# Design review: a minibinder for a DUF6150 family protein

The target was a DUF6150 family protein from Flavobacterium.

Target sequence: MKKILFTTCFLISFCGYSQEYHIDNTNINSFKVYEVNAPEQADVFVFFVKNKGQINKKYCWFIGKRTATSSPIRYVYFPQQADLKIYRVKIKEQAGYKKGG

Starting minibinder sequence: NNLKEKIEKIIIKIVKKITFKLIENAKSDSTVLLIVQIADSTIVFLKGKTDNPKIKRKLDKLLKKIVKKAMKRLKKL

Folding the sequences together gives this model.
Amino acid sequence: MKKILFTTCFLISFCGYSQEYHIDNTNINSFKVYEVNAPEQADVFVFFVKNKGQINKKYCWFIGKRTATSSPIRYVYFPQQADLKIYRVKIKEQAGYKKGG
Amino acid sequence: NNLKEKIEKIIIKIVKKITFKLIENAKSDSTVLLIVQIADSTIVFLKGKTDNPKIKRKLDKLLKKIVKKAMKRLKKL
Repeated sequence: MKKILFTTCFLISFCGYSQEYHIDNTNINSFKVYEVNAPEQADVFVFFVKNKGQINKKYCWFIGKRTATSSPIRYVYFPQQADLKIYRVKIKEQAGYKKGG
Repeated sequence: NNLKEKIEKIIIKIVKKITFKLIENAKSDSTVLLIVQIADSTIVFLKGKTDNPKIKRKLDKLLKKIVKKAMKRLKKL
């Protein structure tokens, strides 16, 4: 009984990860992102994939057209406005690195 | 439609005037950044309320002007 409940909670948490986004500059609720030029300024490293089928872990992001499964994001002008400061990496294995843990 | 567009242009002018005055009178970096955050959210909200692409472009241009004004003020502080 405990393992079934724990598995259900884990699956719900895992299904809450959306790495598929679309740009929406008209939505007040869009997730606000700022891309930094230096890795020490970032909250997390992000690898951009070319299609949603290449999403295979957290922080492998696909940004495309609005779909039923995509979440709205927008880029902001000051890092202080952002919900997340990202550093774009060219190696998928580096995605998800967080400074200090 | 012409009346709606005229009203929308007036609203943009009011937002610009108020935001610039607030930035010019801001006494700290945190106050400037708060004003920009509020203005950014206001512009995003207004862009969501109009179907007129001319008004959307004016709102985009206004936000860029606000950011430029804020950067100048931050340099002085």

All structures and binding outcomes here were computed, and none has been checked by experiment.

## Round 1: V44Q

The V44Q swap, on the binder's second helix, lowered predicted affinity relative to the starting design. Val44 had rested against the target's Thr26, Asn27 and Arg74, whereas the glutamine variant could not be placed reliably. Although those neighbors are polar, they may suit a compact nonpolar group better than a longer, flexible amide. The starting design remained the current lead.

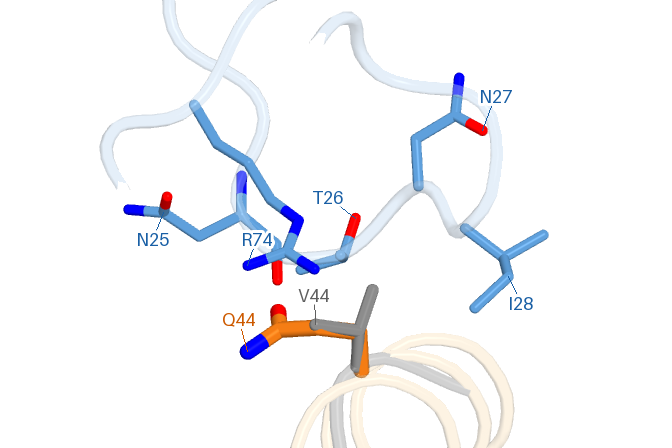
V44Q laid onto the earlier design's pose, with the old side chain in gray, the new one in orange, and target residues Asn25, Thr26, Asn27, Ile28 and Arg74 in blue. Here and below, any dashes link polar atoms that lie close in one sampled model; the discussion ignores those that don't recur across predictions.

## Round 2: L33Y

L33Y, also on helix 2, was predicted to boost binding. Leucine and tyrosine both lay against the target's Phe78 and Gln80. With the partners unchanged, the gain may have come from a better fit, since tyrosine offers a broad aromatic face to a phenyl ring and has a polar edge compatible with glutamine. This variant became the current lead.

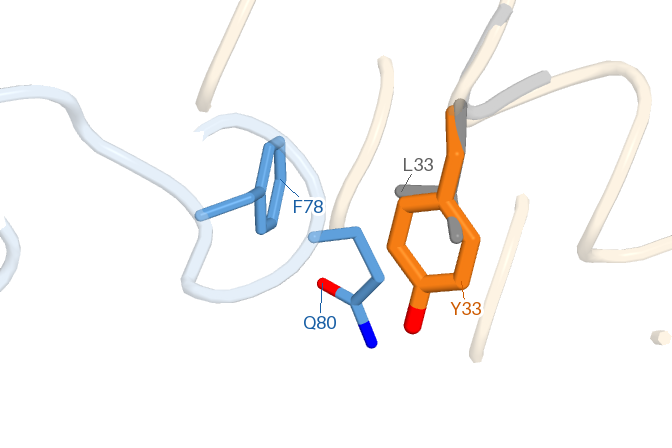
L33Y with the target's Phe78 and Gln80.

## Round 3: L63A

On helix 3, L63A had a strongly negative predicted effect. Leu63 had leaned on the target's Tyr77, and with alanine the model gave no dependable binding arrangement. A methyl group was probably too short to cover the aromatic ring, and it may also have left the binder's own helices less well packed. Leu63 was kept.

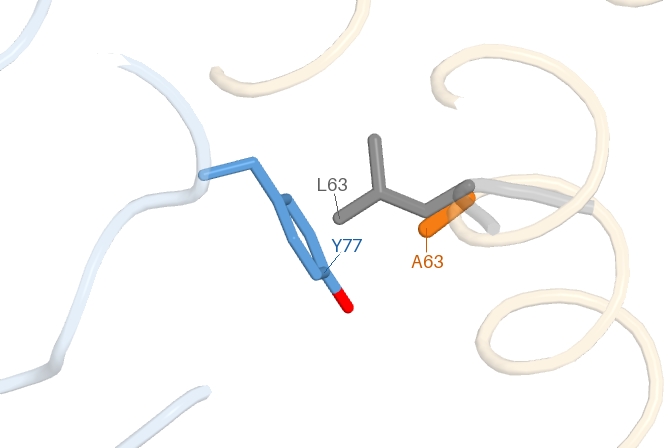
L63A beside the target's Tyr77.

## Round 4: D40A

Predicted affinity was much lower with D40A on helix 2. In the current lead, Asp40 formed a salt bridge with the target's Arg74 and a hydrogen bond to its Gln81. Alanine can make neither interaction, which plausibly explains both the decline and the variant's uncertain placement on the target. The swap was dropped.

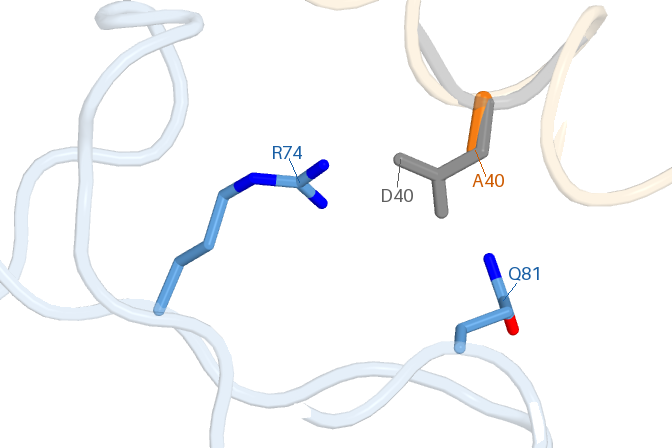
D40A laid onto the earlier design's pose, with the target's Arg74 and Gln81.

## Round 5: V44A

Trimming a helix 2 side chain with V44A was predicted to diminish binding sharply. Val44 in the current lead touched the target's Thr26, Asn27, Ile28 and Arg74, while the alanine variant yielded no trustworthy complex. Valine's branched side chain likely filled space between that loop and the arginine, which alanine would leave open. Val44 stayed.

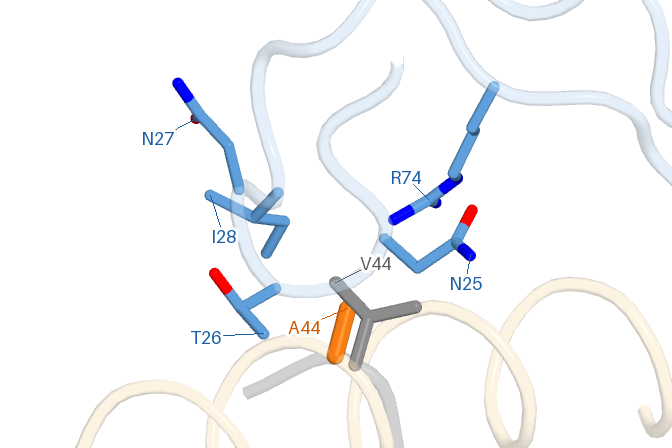
V44A among target residues Asn25, Thr26, Asn27, Ile28 and Arg74.

## Round 6: G48E

The predicted effect of G48E, farther along helix 2, was strongly negative. Gly48 had only grazed the target's Thr26, and the position of the glutamate variant was unresolved. So light a contact explains little by itself. Glycine may have allowed the target loop to approach closely, leaving too little room for a long, charged side chain. The current lead retained Gly48.

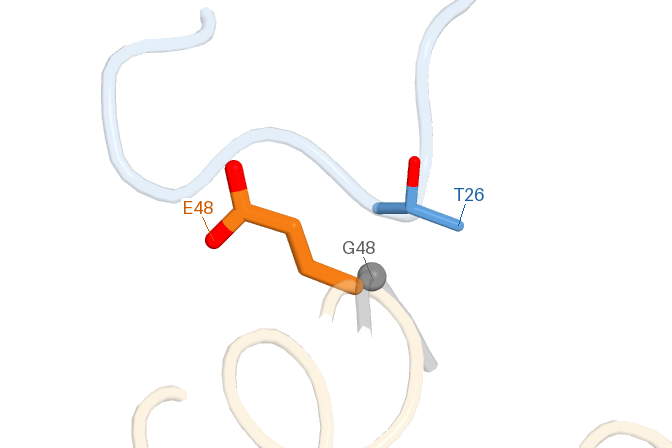
G48E near the target's Thr26.

## Round 7: D40Q

D40Q gave a far lower predicted affinity than the current lead. No reliable pose emerged to show whether anything replaced Asp40's links from helix 2 to the target's Arg74 and Gln81. Glutamine can form hydrogen bonds, but it is neutral and longer than aspartate. Polarity alone therefore seemed insufficient here, with charge, reach or both likely to matter. The swap was set aside.

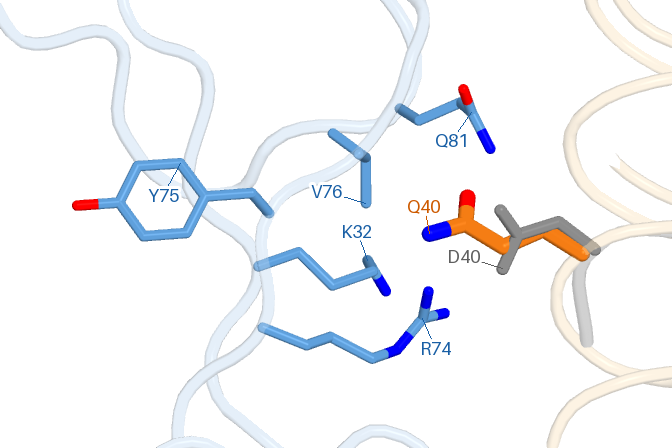
D40Q laid onto the earlier design's pose, with the target's Lys32, Arg74, Tyr75, Val76 and Gln81.

## Round 8: D40F

Placing an aromatic ring at the same position, D40F, was predicted to diminish binding greatly. Phenylalanine cannot reproduce aspartate's bonds to the target's Arg74 and Gln81, and the modeled complex was again uncertain. Small, polar and bulky replacements had all fared poorly, so the simplest inference was that the carboxylate itself mattered. Asp40 was retained.

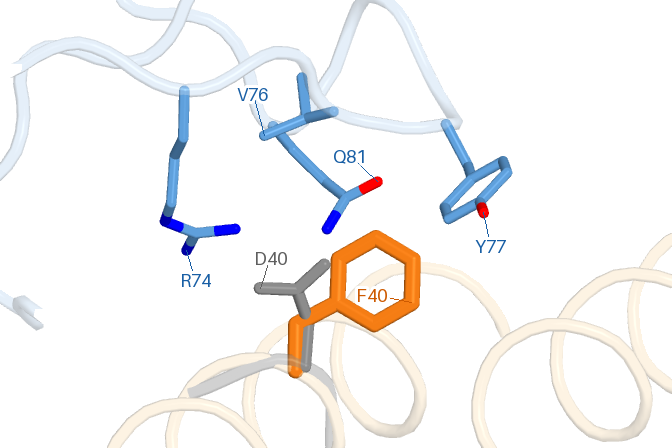
D40F laid onto the earlier design's pose, with the target's Arg74, Val76, Tyr77 and Gln81.

## Round 9: L74V

The helix 3 swap L74V had a negative predicted effect. Leu74 had been part of a hydrophobic cluster around the target's Phe78, and the valine variant lacked a well-defined pose. Valine is also nonpolar, but it is shorter and less favorable in a helix, so either reduced reach or a less stable helix could have been responsible. The current lead was unchanged.

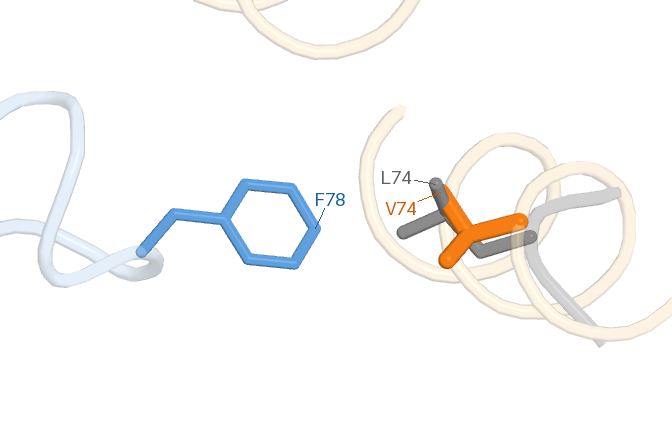
L74V next to the target's Phe78.

## Round 10: Q37S

Predicted affinity was much higher with Q37S on helix 2. Both the original glutamine and the new serine made only glancing contact with the target's Gln81, so the contacts did not explain the gain. One possibility is that a shorter side chain let the neighboring interface residues settle more easily against the target. Ser37 joined Tyr33 in the current lead.

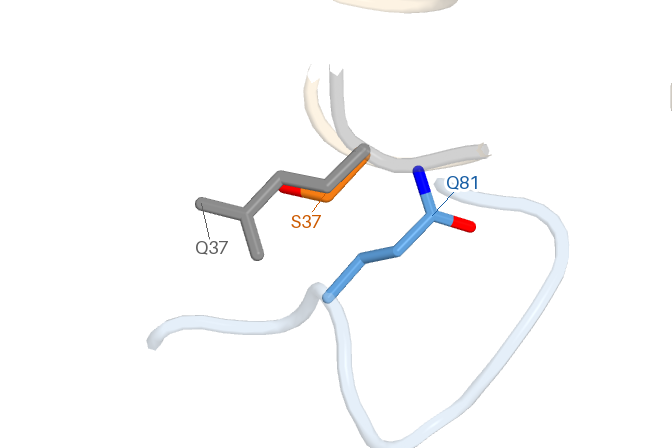
Q37S with the target's Gln81.

## Round 11: K47E

Reversing a charge on helix 2 with K47E was predicted to diminish binding severely. Lys47 had lain against the target's Thr26 without forming a salt bridge to the target, and the glutamate variant could not be positioned with confidence. The loss might reflect the shorter hydrocarbon stem, the negative charge or both. Lys47 stayed in place.

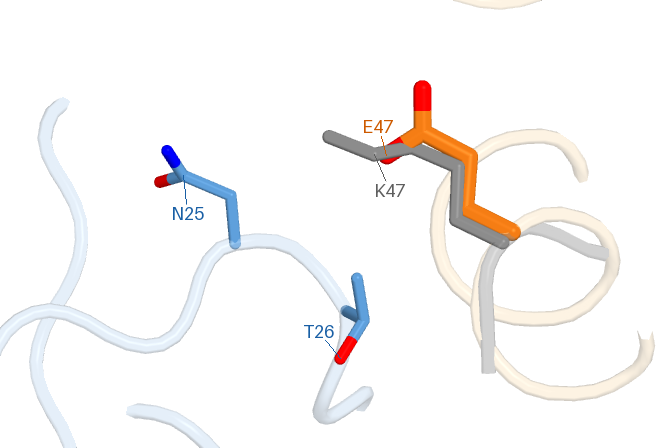
K47E beside the target's Asn25 and Thr26.

## Round 12: K47Q

With the neutral swap K47Q, predicted affinity was far lower than for the current lead. Gln47 still met the target's Thr26, as lysine had, so no lost partner accounted for the result. Taken with K47E, this suggested that an added negative charge was not the whole problem, and that lysine's length or positive charge was useful in itself. The swap was not carried forward.

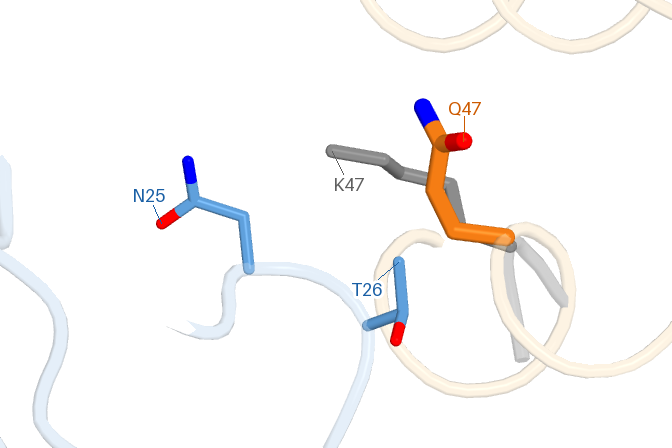
K47Q beside the target's Asn25 and Thr26.

## Round 13: M71W

M71W, on helix 3, had a large negative predicted effect. Tryptophan contacted the target's Phe78 just as methionine had, leaving the cause unclear. Flexible methionine can mold itself around a ring, whereas a rigid indole may have crowded the surrounding cluster. The predicted benefit of an aromatic residue at binder position 33 thus did not extend to every neighbor of the target's Phe78. Met71 was kept.

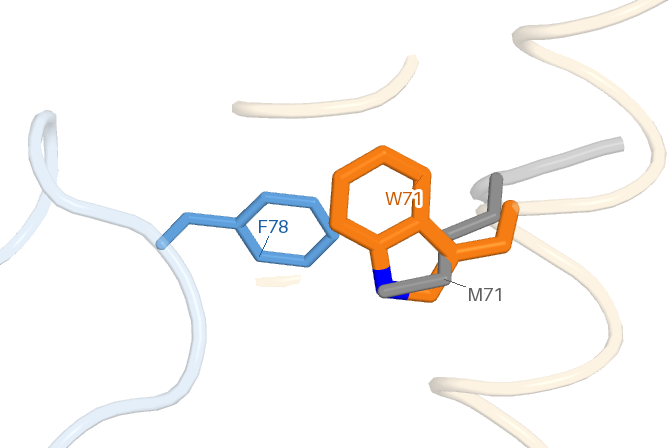
M71W with the target's Phe78.

## Round 14: L74Q

Introducing an amide on helix 3 with L74Q made predicted affinity much lower. Leu74 had sat against the target's Phe78, but Gln74 only brushed it. Elsewhere, the binder's Val44 gained contact with the target's Ile28, which evidently did not compensate. Together with L74V, this pointed to a need for both nonpolar character and leucine's reach or shape. The current lead kept Leu74.

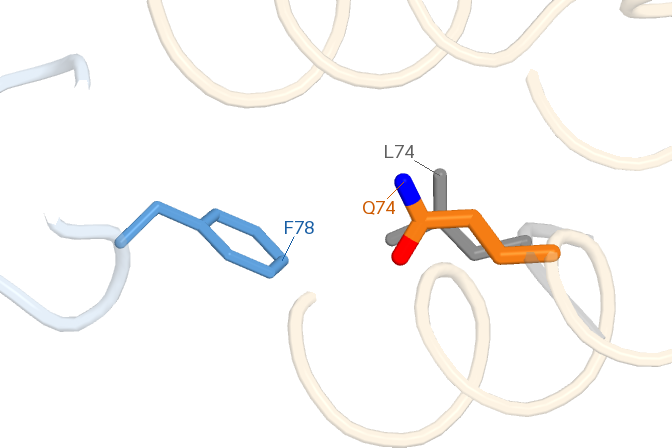
L74Q next to the target's Phe78.

## Round 15: S41D

Adding a negative charge to helix 2 with S41D was predicted to boost binding. Ser41 had touched the target's Ile28. Aspartate preserved that contact and added salt bridges to the target's Lys32 and Arg74, both on strands. These pairings probably drove the gain, as the binder's adjacent Asp40 and Asp41 now presented an acidic patch to a basic part of the target. The swap entered the current lead.

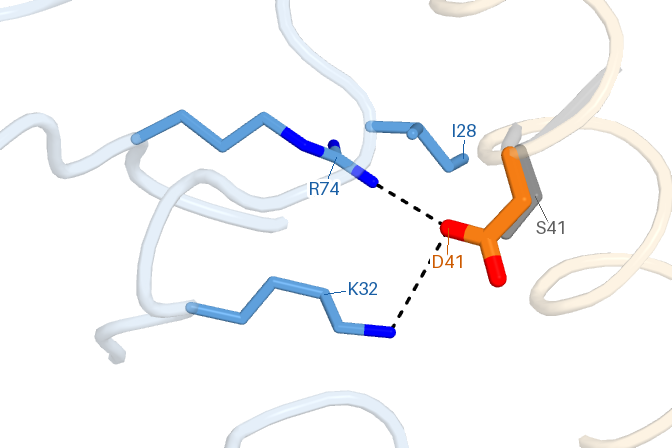
S41D with target residues Ile28, Lys32 and Arg74.

## Round 16: V44A

V44A was repeated with Ser37 and Asp41 now in the binder, and its predicted effect was again strongly negative. Val44 had reached from helix 2 to the target's Asn25, Thr26, Asn27 and Arg74, while Ala44 touched only Thr26. The binder's Asp41 also lost its contact with the target's Ile28. This supported the earlier inference that valine filled a space, and suggested that it helped seat neighboring residues as well. Val44 was retained.

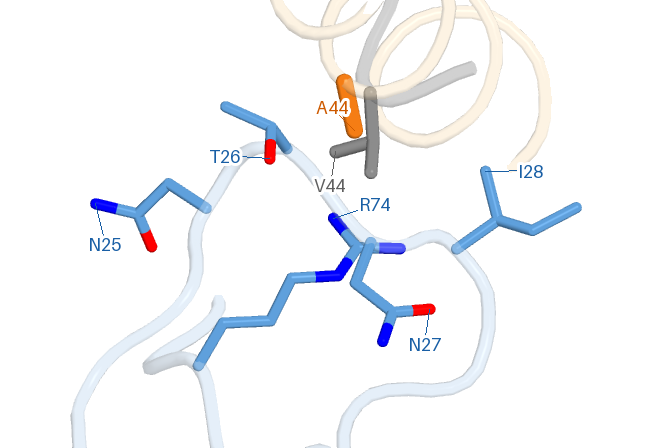
V44A with target residues Asn25, Thr26, Asn27, Ile28 and Arg74.

## The design with L33Y, Q37S and S41D

The highest-ranked variant combined L33Y, Q37S and S41D, all on helix 2. Its predicted affinity was far higher than that of the starting design, and its interface was modeled with confidence.

Final minibinder sequence: NNLKEKIEKIIIKIVKKITFKLIENAKSDSTVYLIVSIADDTIVFLKGKTDNPKIKRKLDKLLKKIVKKAMKRLKKL

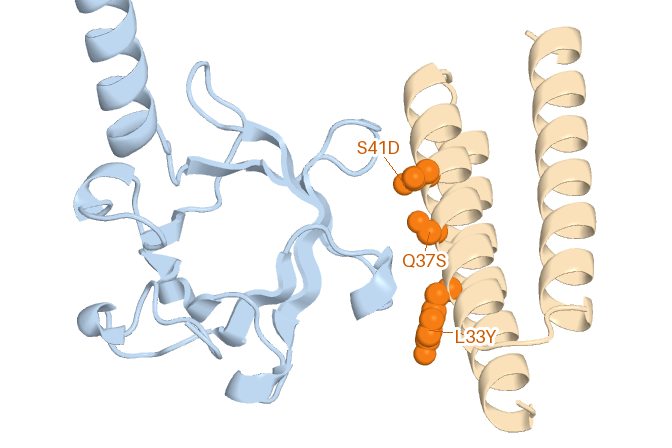
The whole final complex, with the target in pale blue, the binder in pale orange, and the side chains changed by L33Y, Q37S and S41D as orange spheres.

## What the predictions favored for this target

The predictions favored a fitted, largely nonpolar surface around the target's loop residues Tyr77 and Phe78. The binder's Leu63 and Val67 covered Tyr77, while its Tyr33, Val36, Val67, Ala70, Met71 and Leu74 surrounded Phe78. An aromatic side chain was preferred at binder position 33, flexible methionine at 71, and leucine at 63 and 74. Val36, Val67 and Ala70 were never varied, so their preferences remained unknown.

Opposite the target's Lys32 and Arg74, short acidic side chains ranked best. The binder's Asp40 linked Arg74 and Gln81 on the target, and its Asp41 paired with both basic residues. Along the target loop from Asn25 to Ile28, the favored binder residues were a compact, branched valine at 44, lysine at 47 and glycine at 48. Serine was strongly preferred to glutamine at binder position 37 despite minimal contact.

The predictions argued against removing the binder's charge at 40 or 47, shortening its nonpolar side chains at 44, 63 or 74, and putting glutamine at 44 or 74. They also disfavored the added bulk of tryptophan at 71 and of glutamate at 48.